Interviewer: This site on a Bursaphelenchus dynein light chain mixes exposed strand edges, greasy patches and scattered charges. How does a 63-residue minibinder satisfy them all?

Target: MATNQPVKPTKAFCLKALDEAVYEIIKDQTYSDTTVNYLNDKIVSALTLKFKEFPFNRYKYVFQVILTEPRGQGLRAHIGCFWDQANDVLTKWRYINDTICCEIIVFAILTYT

Starting binder: NLNPSIKAEPLDEDDDEIQVYQDEESPLPPNTKEIYTKVTVTDKSDPSKKIIEEQRFRFKIKQ

Folding the sequences together gives this model.
């Protein structure tokens, strides 16, 4: 019997979770000033539920969720980390169409040794 | 109107082993990890319009 379960929340594992939790929420959305914060909260809630199921009990997570108009806006994210490159993982996920842009950054931090 | 939605949230919001800082800098304590994000969204047609959100999270490391 073979297992494919990773020992840490790898980028591939996190990307699959992000696709499963977020794509159906975001794919038919249009950016709107009046609803975008509600949409962000909905995405954060879905991520929370999805990542709670992860089997990596020694890891803590932070989700950075950014929703912008897909036109005429520049997005720049500067990230600094004082962490363990061997065990700690940054995963970037992006969805953009004609009506909305969503960028999510997930930080997975090993906090128990 | 430059009104992006920018949020950074720990999975467990009431975890007292994660410290969230807004604008204050202090030396990094021993046995602590830190992530820092600065997100800038600009209006390409009007460079004087921008939104900047900075957040810092510190994590206690346990044995």
């Amino acid at each position: 019997m073979a297992t494919n379960q990773p020992v840490k929340p790898t980028k591939a594992f996190c990307l699959k979770a992000l696709d499963e939790a977020v794509y159906e929420i975001i794919k038919d959305q249009t950016y709107s000033d009046t609803t975008v914060n509600y949409l962000n909260d909905k995405i954060v809630s879905a991520l929370t539920l999805k990542f709670k199921e992860f089997p990596f009990n020694r890891y803590k997570y932070v989700f950075q969720v950014i929703l912008t108009e897909p036109r005429g806006q520049g997005l720049r994210a500067h990230i600094g980390c004082f962490w363990d490159q061997a065990n700690d993982v940054l995963t970037k996920w992006r969805y953009i169409n004609d009506t909305i842009c969503c960028e999510i950054i997930v930080f997975a931090i090993l906090t128990y040794t | 109107n430059l009104n992006p939605s920018i949020k950074a949230e720990p999975l467990d919001e009431d975890d007292d082993e994660i410290q969230v800082y807004q604008d204050e800098e202090s030396p990094l304590p021993p046995n602590t990890k830190e992530i820092y994000t600065k997100v800038t969204v600009t209006d390409k047609s009007d460079p004087s319009k921008k939104i900047i959100e900075e957040q810092r999270f510190r994590f206690k490391i346990k044995q």

Designer: It pairs backbone to backbone along target residues 61–67 and 72–82, with side chains reaching the surfaces alongside. Every structure and effect on binding here is a plausible guess from computation, not a measurement.

Interviewer: Take the candidate with N3Q and A8R. Binder Asn3 makes a backbone hydrogen bond to target Tyr31, and Ala8 rests on target Gln64.

Designer: The pair is predicted to impair binding severely. The binder shifts, its Gln3 only grazes target Leu67, and its Arg8 finds no stable partner. Arginine may be too bulky there, but either mutation could be responsible.

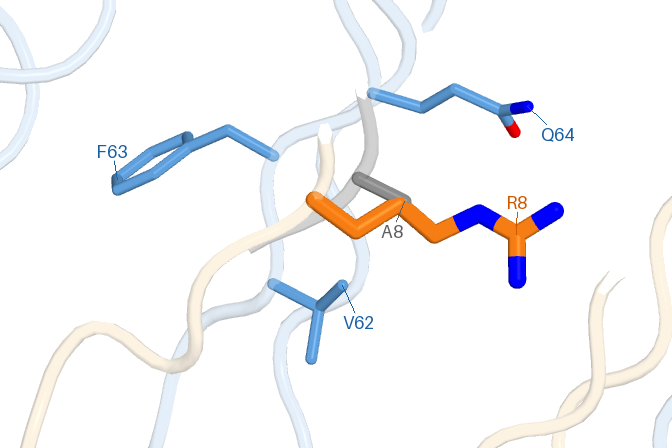
A8R near target Val62, Phe63 and Gln64, with the old side chain gray, the new one orange and target residues blue. Here and below, any dashes link polar atoms that lie close in one sampled model; the description keeps to bonds found in a majority of the models.

Interviewer: What about N3L with K7V? Binder Lys7 lies against target Asn37 and Asn40, bonds to Gln64 and forms a salt bridge with Asp41.

Designer: Together they are predicted to impair binding. Binder Leu3 keeps the Tyr31 bond, and Val7 still pairs with target Val65 but loses the salt bridge. That loss plausibly matters, though the mutations aren't separated.

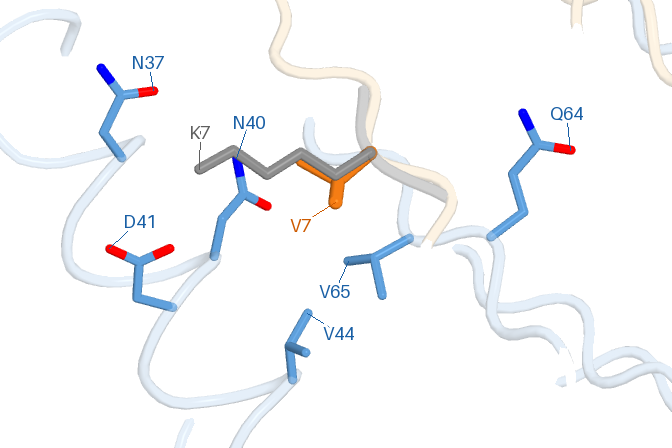
K7V among target Asn37, Asn40, Asp41 and Val65.

Interviewer: And K33W? Binder Lys33 lies against target Trp83 and Ile109, forms a salt bridge with Asp88 and bonds to the Leu110 backbone.

Designer: This is predicted to impair binding drastically, and no reliable placement emerges. Lysine probably suits the spot because it combines a greasy stem with a charged tip, which tryptophan lacks.

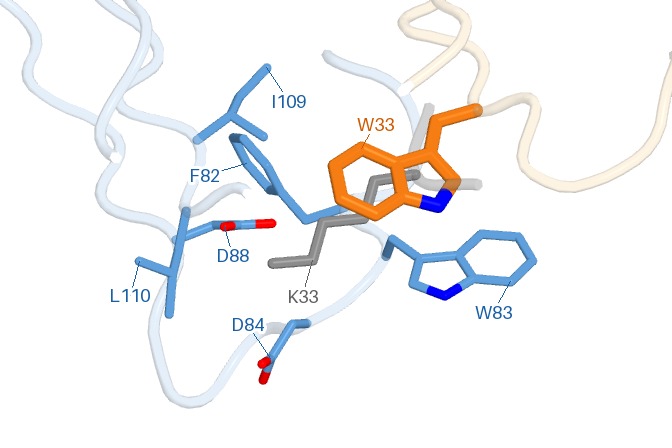
K33W beside target Trp83, Asp88, Ile109 and Leu110.

Interviewer: A8G with E17L changes the binder's alanine on target Gln64 and its glutamate paired with target Lys60.

Designer: The combination is predicted to impair binding badly. Binder Gly8 has no lasting contact, and in a shifted complex Leu17 meets target Arg76. A floppier strand or the missing charge could explain it.

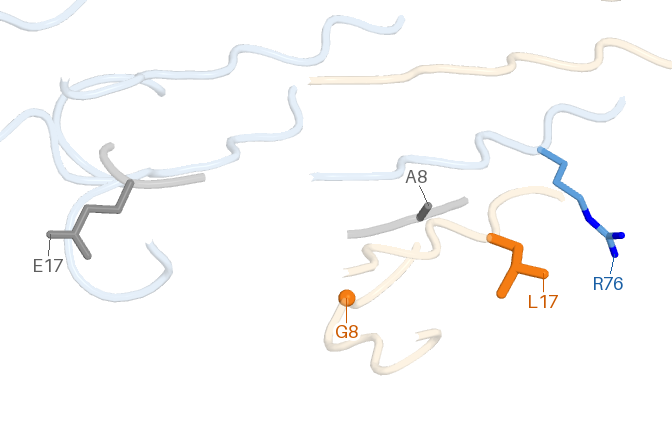
E17L and A8G, with target Arg76 and the old binder overlaid on the new pose.

Interviewer: How does K7R fare, replacing the binder lysine that reaches target Asp41?

Designer: Predicted binding is essentially unchanged, so lysine stays. Binder Arg7 keeps the salt bridge and strand pairing, and touches target Val44 instead of Asn37. Either long, positive side chain seems to serve.

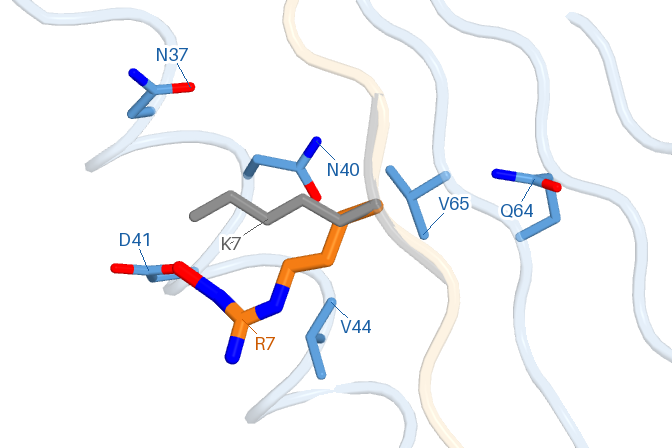
K7R among target Asn37, Asn40, Asp41 and Val44.

Interviewer: D15W replaces binder Asp15, another salt-bridge partner of target Lys60.

Designer: That is predicted to impair binding. The tryptophan settles on nothing, and binder Ile18 also loses touch with Lys60. Apparently this loop benefits more from charge than from bulk.

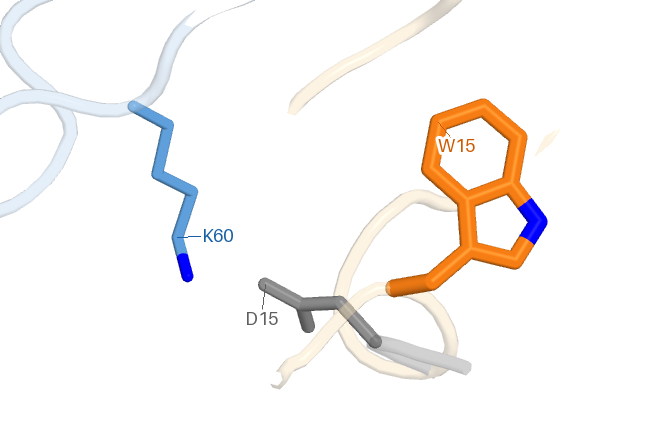
D15W near target Lys60.

Interviewer: Consider I6H with F57L. Binder Ile6 sits on target Ile66, and Phe57 on target Val62.

Designer: They are predicted to impair binding heavily. The binder moves, and its Leu57 still reaches Val62, while His6 has no firm contact. I suspect the lost hydrophobic match with Ile66, but neither mutation appears alone.

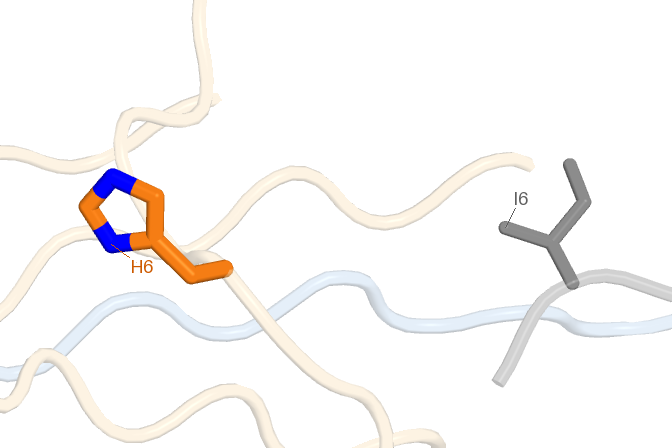
I6H, with the old binder overlaid on the new pose and no target residue close enough to draw.

Interviewer: What of P10R with K44I? Binder Pro10 skims target Tyr61 and Val62, while Lys44 pairs with target Gly72 and touches Gln73.

Designer: This candidate is predicted to impair binding. Binder Arg10 remains marginal, Ile44 adds contact with target Gly74, and Ile61 loses target Thr111. Losing proline's rigidity might contribute, but the cause is unclear.

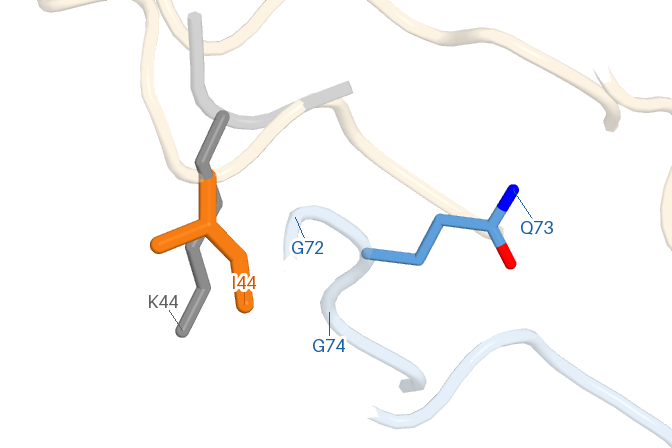
K44I beside target Gly72, Gln73 and Gly74.

Interviewer: And K62R? Binder Lys62 lies on target Tyr112, with backbone bonds to Thr111 and Thr113.

Designer: The swap is predicted to impair binding greatly. Those bonds disappear, the binder repositions, and its Arg62 only brushes Tyr112. The charge is the same, so perhaps arginine's broader tip fits poorly.

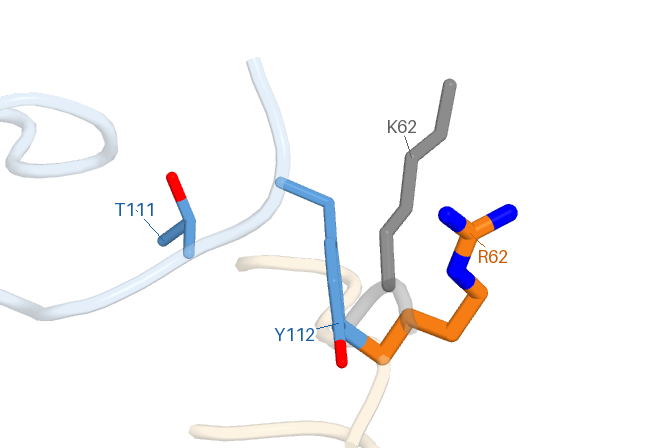
K62R near target Thr111 and Tyr112.

Interviewer: V41E changes binder Val41, which nestles against target Thr68 and Gln73.

Designer: Here the mutation is predicted to impair binding sharply. The complex rearranges, leaving binder Glu41 against target Leu75. A charge is probably costly to bury there, and valine favors strands more than glutamate does.

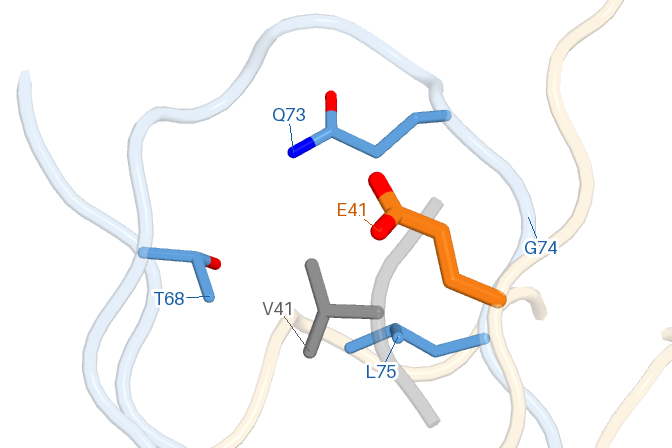
V41E among target Thr68, Gln73, Gly74 and Leu75.

Interviewer: How about K7A with E34D? Binder Lys7 reaches target Asp41, and Glu34 touches and backbone-pairs with target Phe82.

Designer: Shortening both is predicted to impair binding profoundly, leaving the binder's position uncertain. Alanine cannot form the salt bridge and aspartate is a poor strand former, so both are suspects.

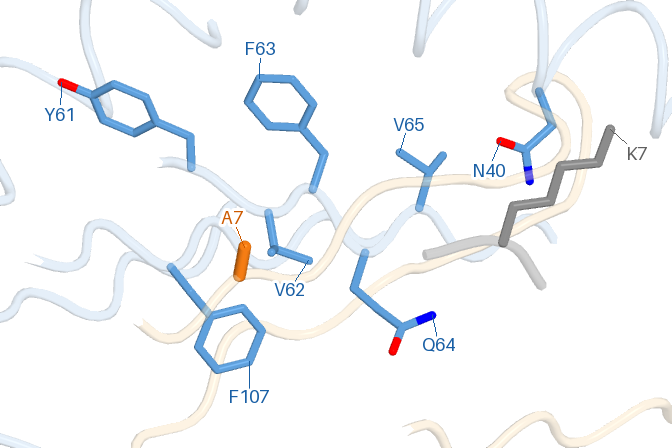
K7A overlaid on the earlier design's pose, near target Asn40, Phe63, Gln64 and Val65.

Interviewer: K44R replaces the binder lysine against target Gly72 and Gln73.

Designer: It is predicted to impair binding. Yet binder Arg44 keeps those contacts, touches target Gly74 and bonds to the Gln73 backbone. The contacts don't explain the result, and more of them need not mean a better design.

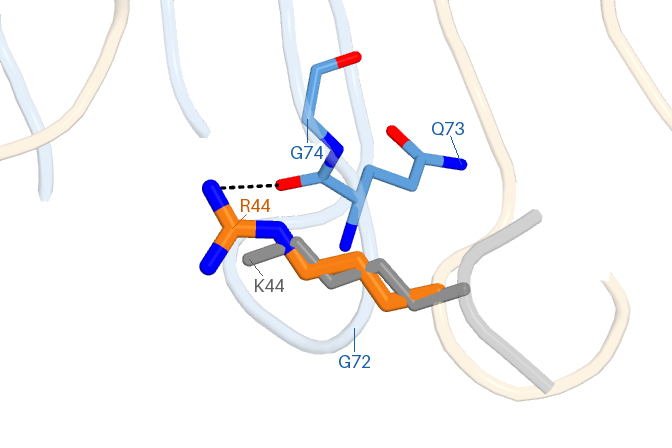
K44R beside target Gly72, Gln73 and Gly74.

Interviewer: What happens with L11E? Binder Leu11 sits among target Phe51, Lys52, Tyr61 and Phe63.

Designer: Glutamate is predicted to impair binding severely. It holds no stable contact, and the binder is displaced. This largely aromatic pocket likely needs a hydrophobic occupant, despite the nearby lysine.

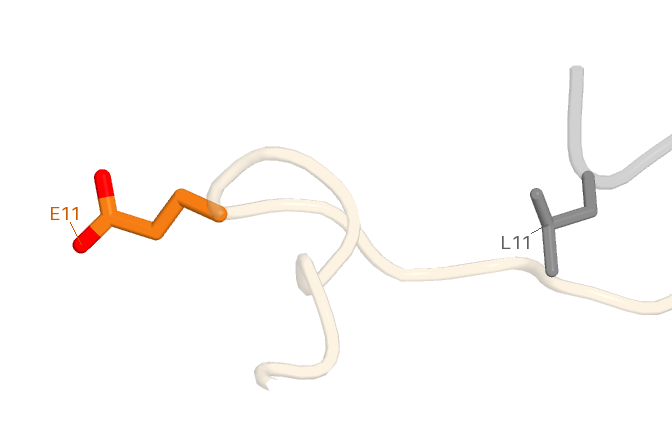
L11E, with the old binder overlaid on the new pose and no target residue within drawing range.

Interviewer: Take I35F with T40I. Binder Ile35 touches target Val62, Trp83 and Phe107, and Thr40 backbone-pairs with target Arg76.

Designer: These mutations are predicted to impair binding. Binder Ile40 keeps its pairing, while Phe35 retains target Phe107 but trades Val62 and Trp83 for Cys81 and Ile109. The ring may fit less well, although T40I could contribute.

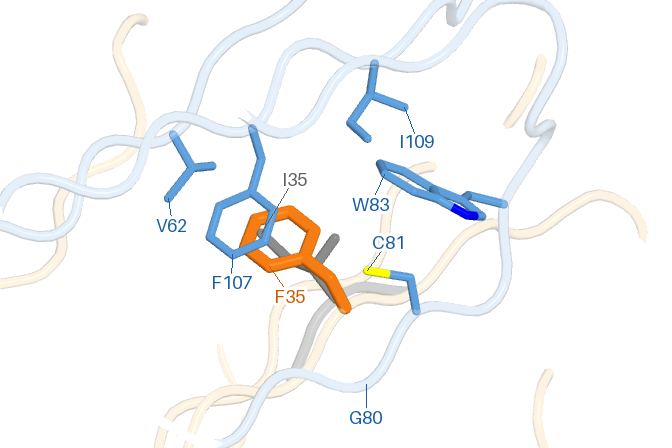
I35F among target Val62, Cys81, Trp83, Phe107 and Ile109.

Interviewer: And V20K? Binder Val20 has no persistent contact with the target.

Designer: The change is predicted to improve binding, making this the best design so far. Binder Lys20 has no persistent contact either, though Ser5 gains one with target Leu67. The interface offers little explanation, so the effect may come through the binder's own fold or charge.

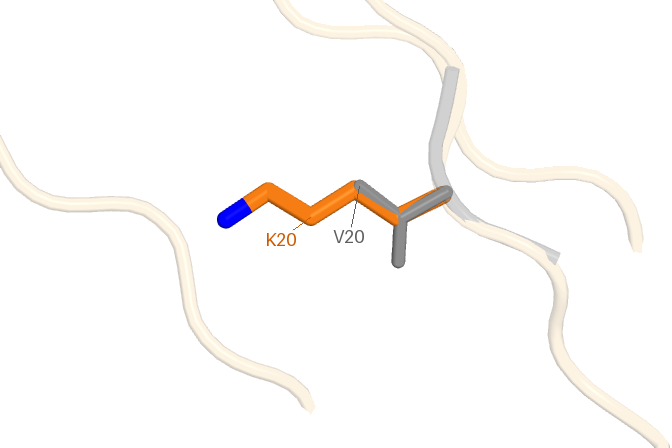
V20K, with no target residue near enough to draw.

Interviewer: Keeping V20K, what about E17D with F59I? Binder Glu17 pairs with target Lys60, and Phe59 covers target Lys60, Val62, Ile109 and Thr111.

Designer: Together they are predicted to improve binding, and both carry forward. Binder Asp17 keeps the salt bridge, while Ile59 touches only Ile109. Elsewhere, binder Leu11 gains contact with target Thr48. Smaller side chains may let the binder settle better, but neither mutation can take sole credit.

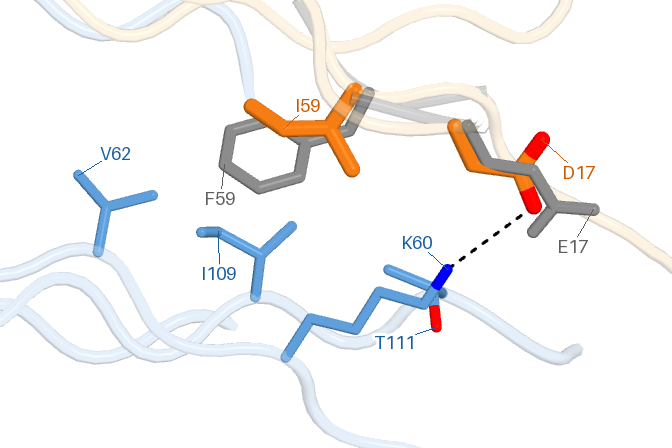
F59I and E17D near target Lys60, Val62, Ile109 and Thr111.

Interviewer: On that design, K33Y replaces the binder lysine linking target Asp88 and Leu110.

Designer: Tyrosine is predicted to impair binding drastically, with no trustworthy arrangement of the complex. As with tryptophan, a neutral ring seems unable to replace lysine's flexible reach and charge.

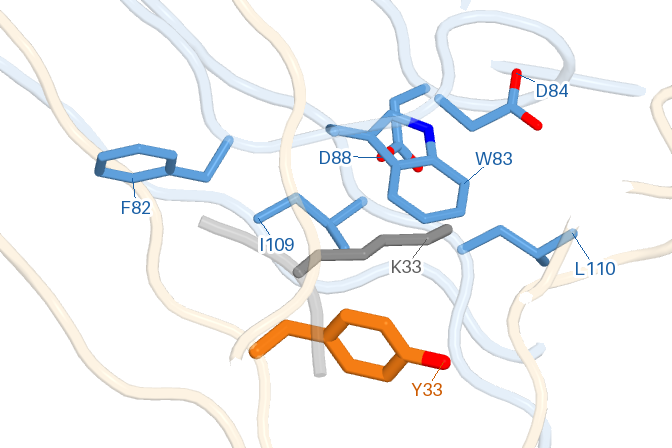
K33Y beside target Trp83, Asp88, Ile109 and Leu110.

Interviewer: Which design comes out best overall?

Designer: The one carrying E17D, V20K and F59I. It is predicted to bind far better than the starting binder, with a confidently modelled interface.

Final binder: NLNPSIKAEPLDEDDDDIQKYQDEESPLPPNTKEIYTKVTVTDKSDPSKKIIEEQRFRIKIKQ

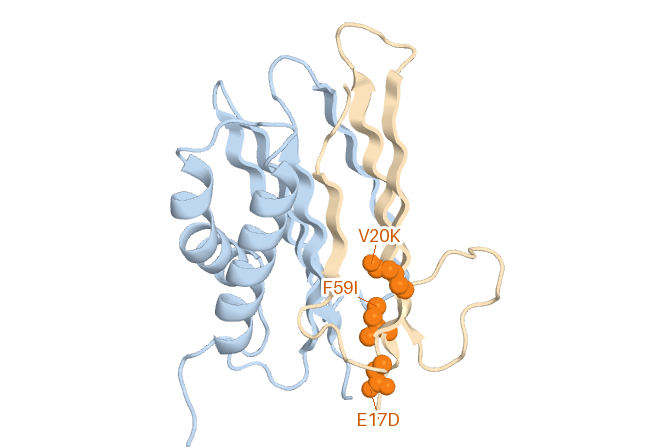
The final complex, with the target pale blue, the binder pale orange and the changed side chains as orange spheres.

Interviewer: What does this target want from a binder?

Designer: The predictions favor preserving the backbone pairing along both strand edges and matching the side chains beside them. On the binder, that means hydrophobic Leu11 in the aromatic pocket and compact Val41 against target Thr68. Ile6, Ala8 and Ile35 also look worth keeping, though they change only in pairs.

For charge, they favor binder Lys33 at target Asp88, lysine or arginine at binder position 7 facing target Asp41, and acidic residues at binder positions 15 and 17 facing target Lys60. Binder Lys20 is favored, as is Ile59 in combination with Asp17.

They argue against aromatic rings at binder positions 15 and 33, glutamate at 11 or 41, and arginine in place of lysine at 44 or 62.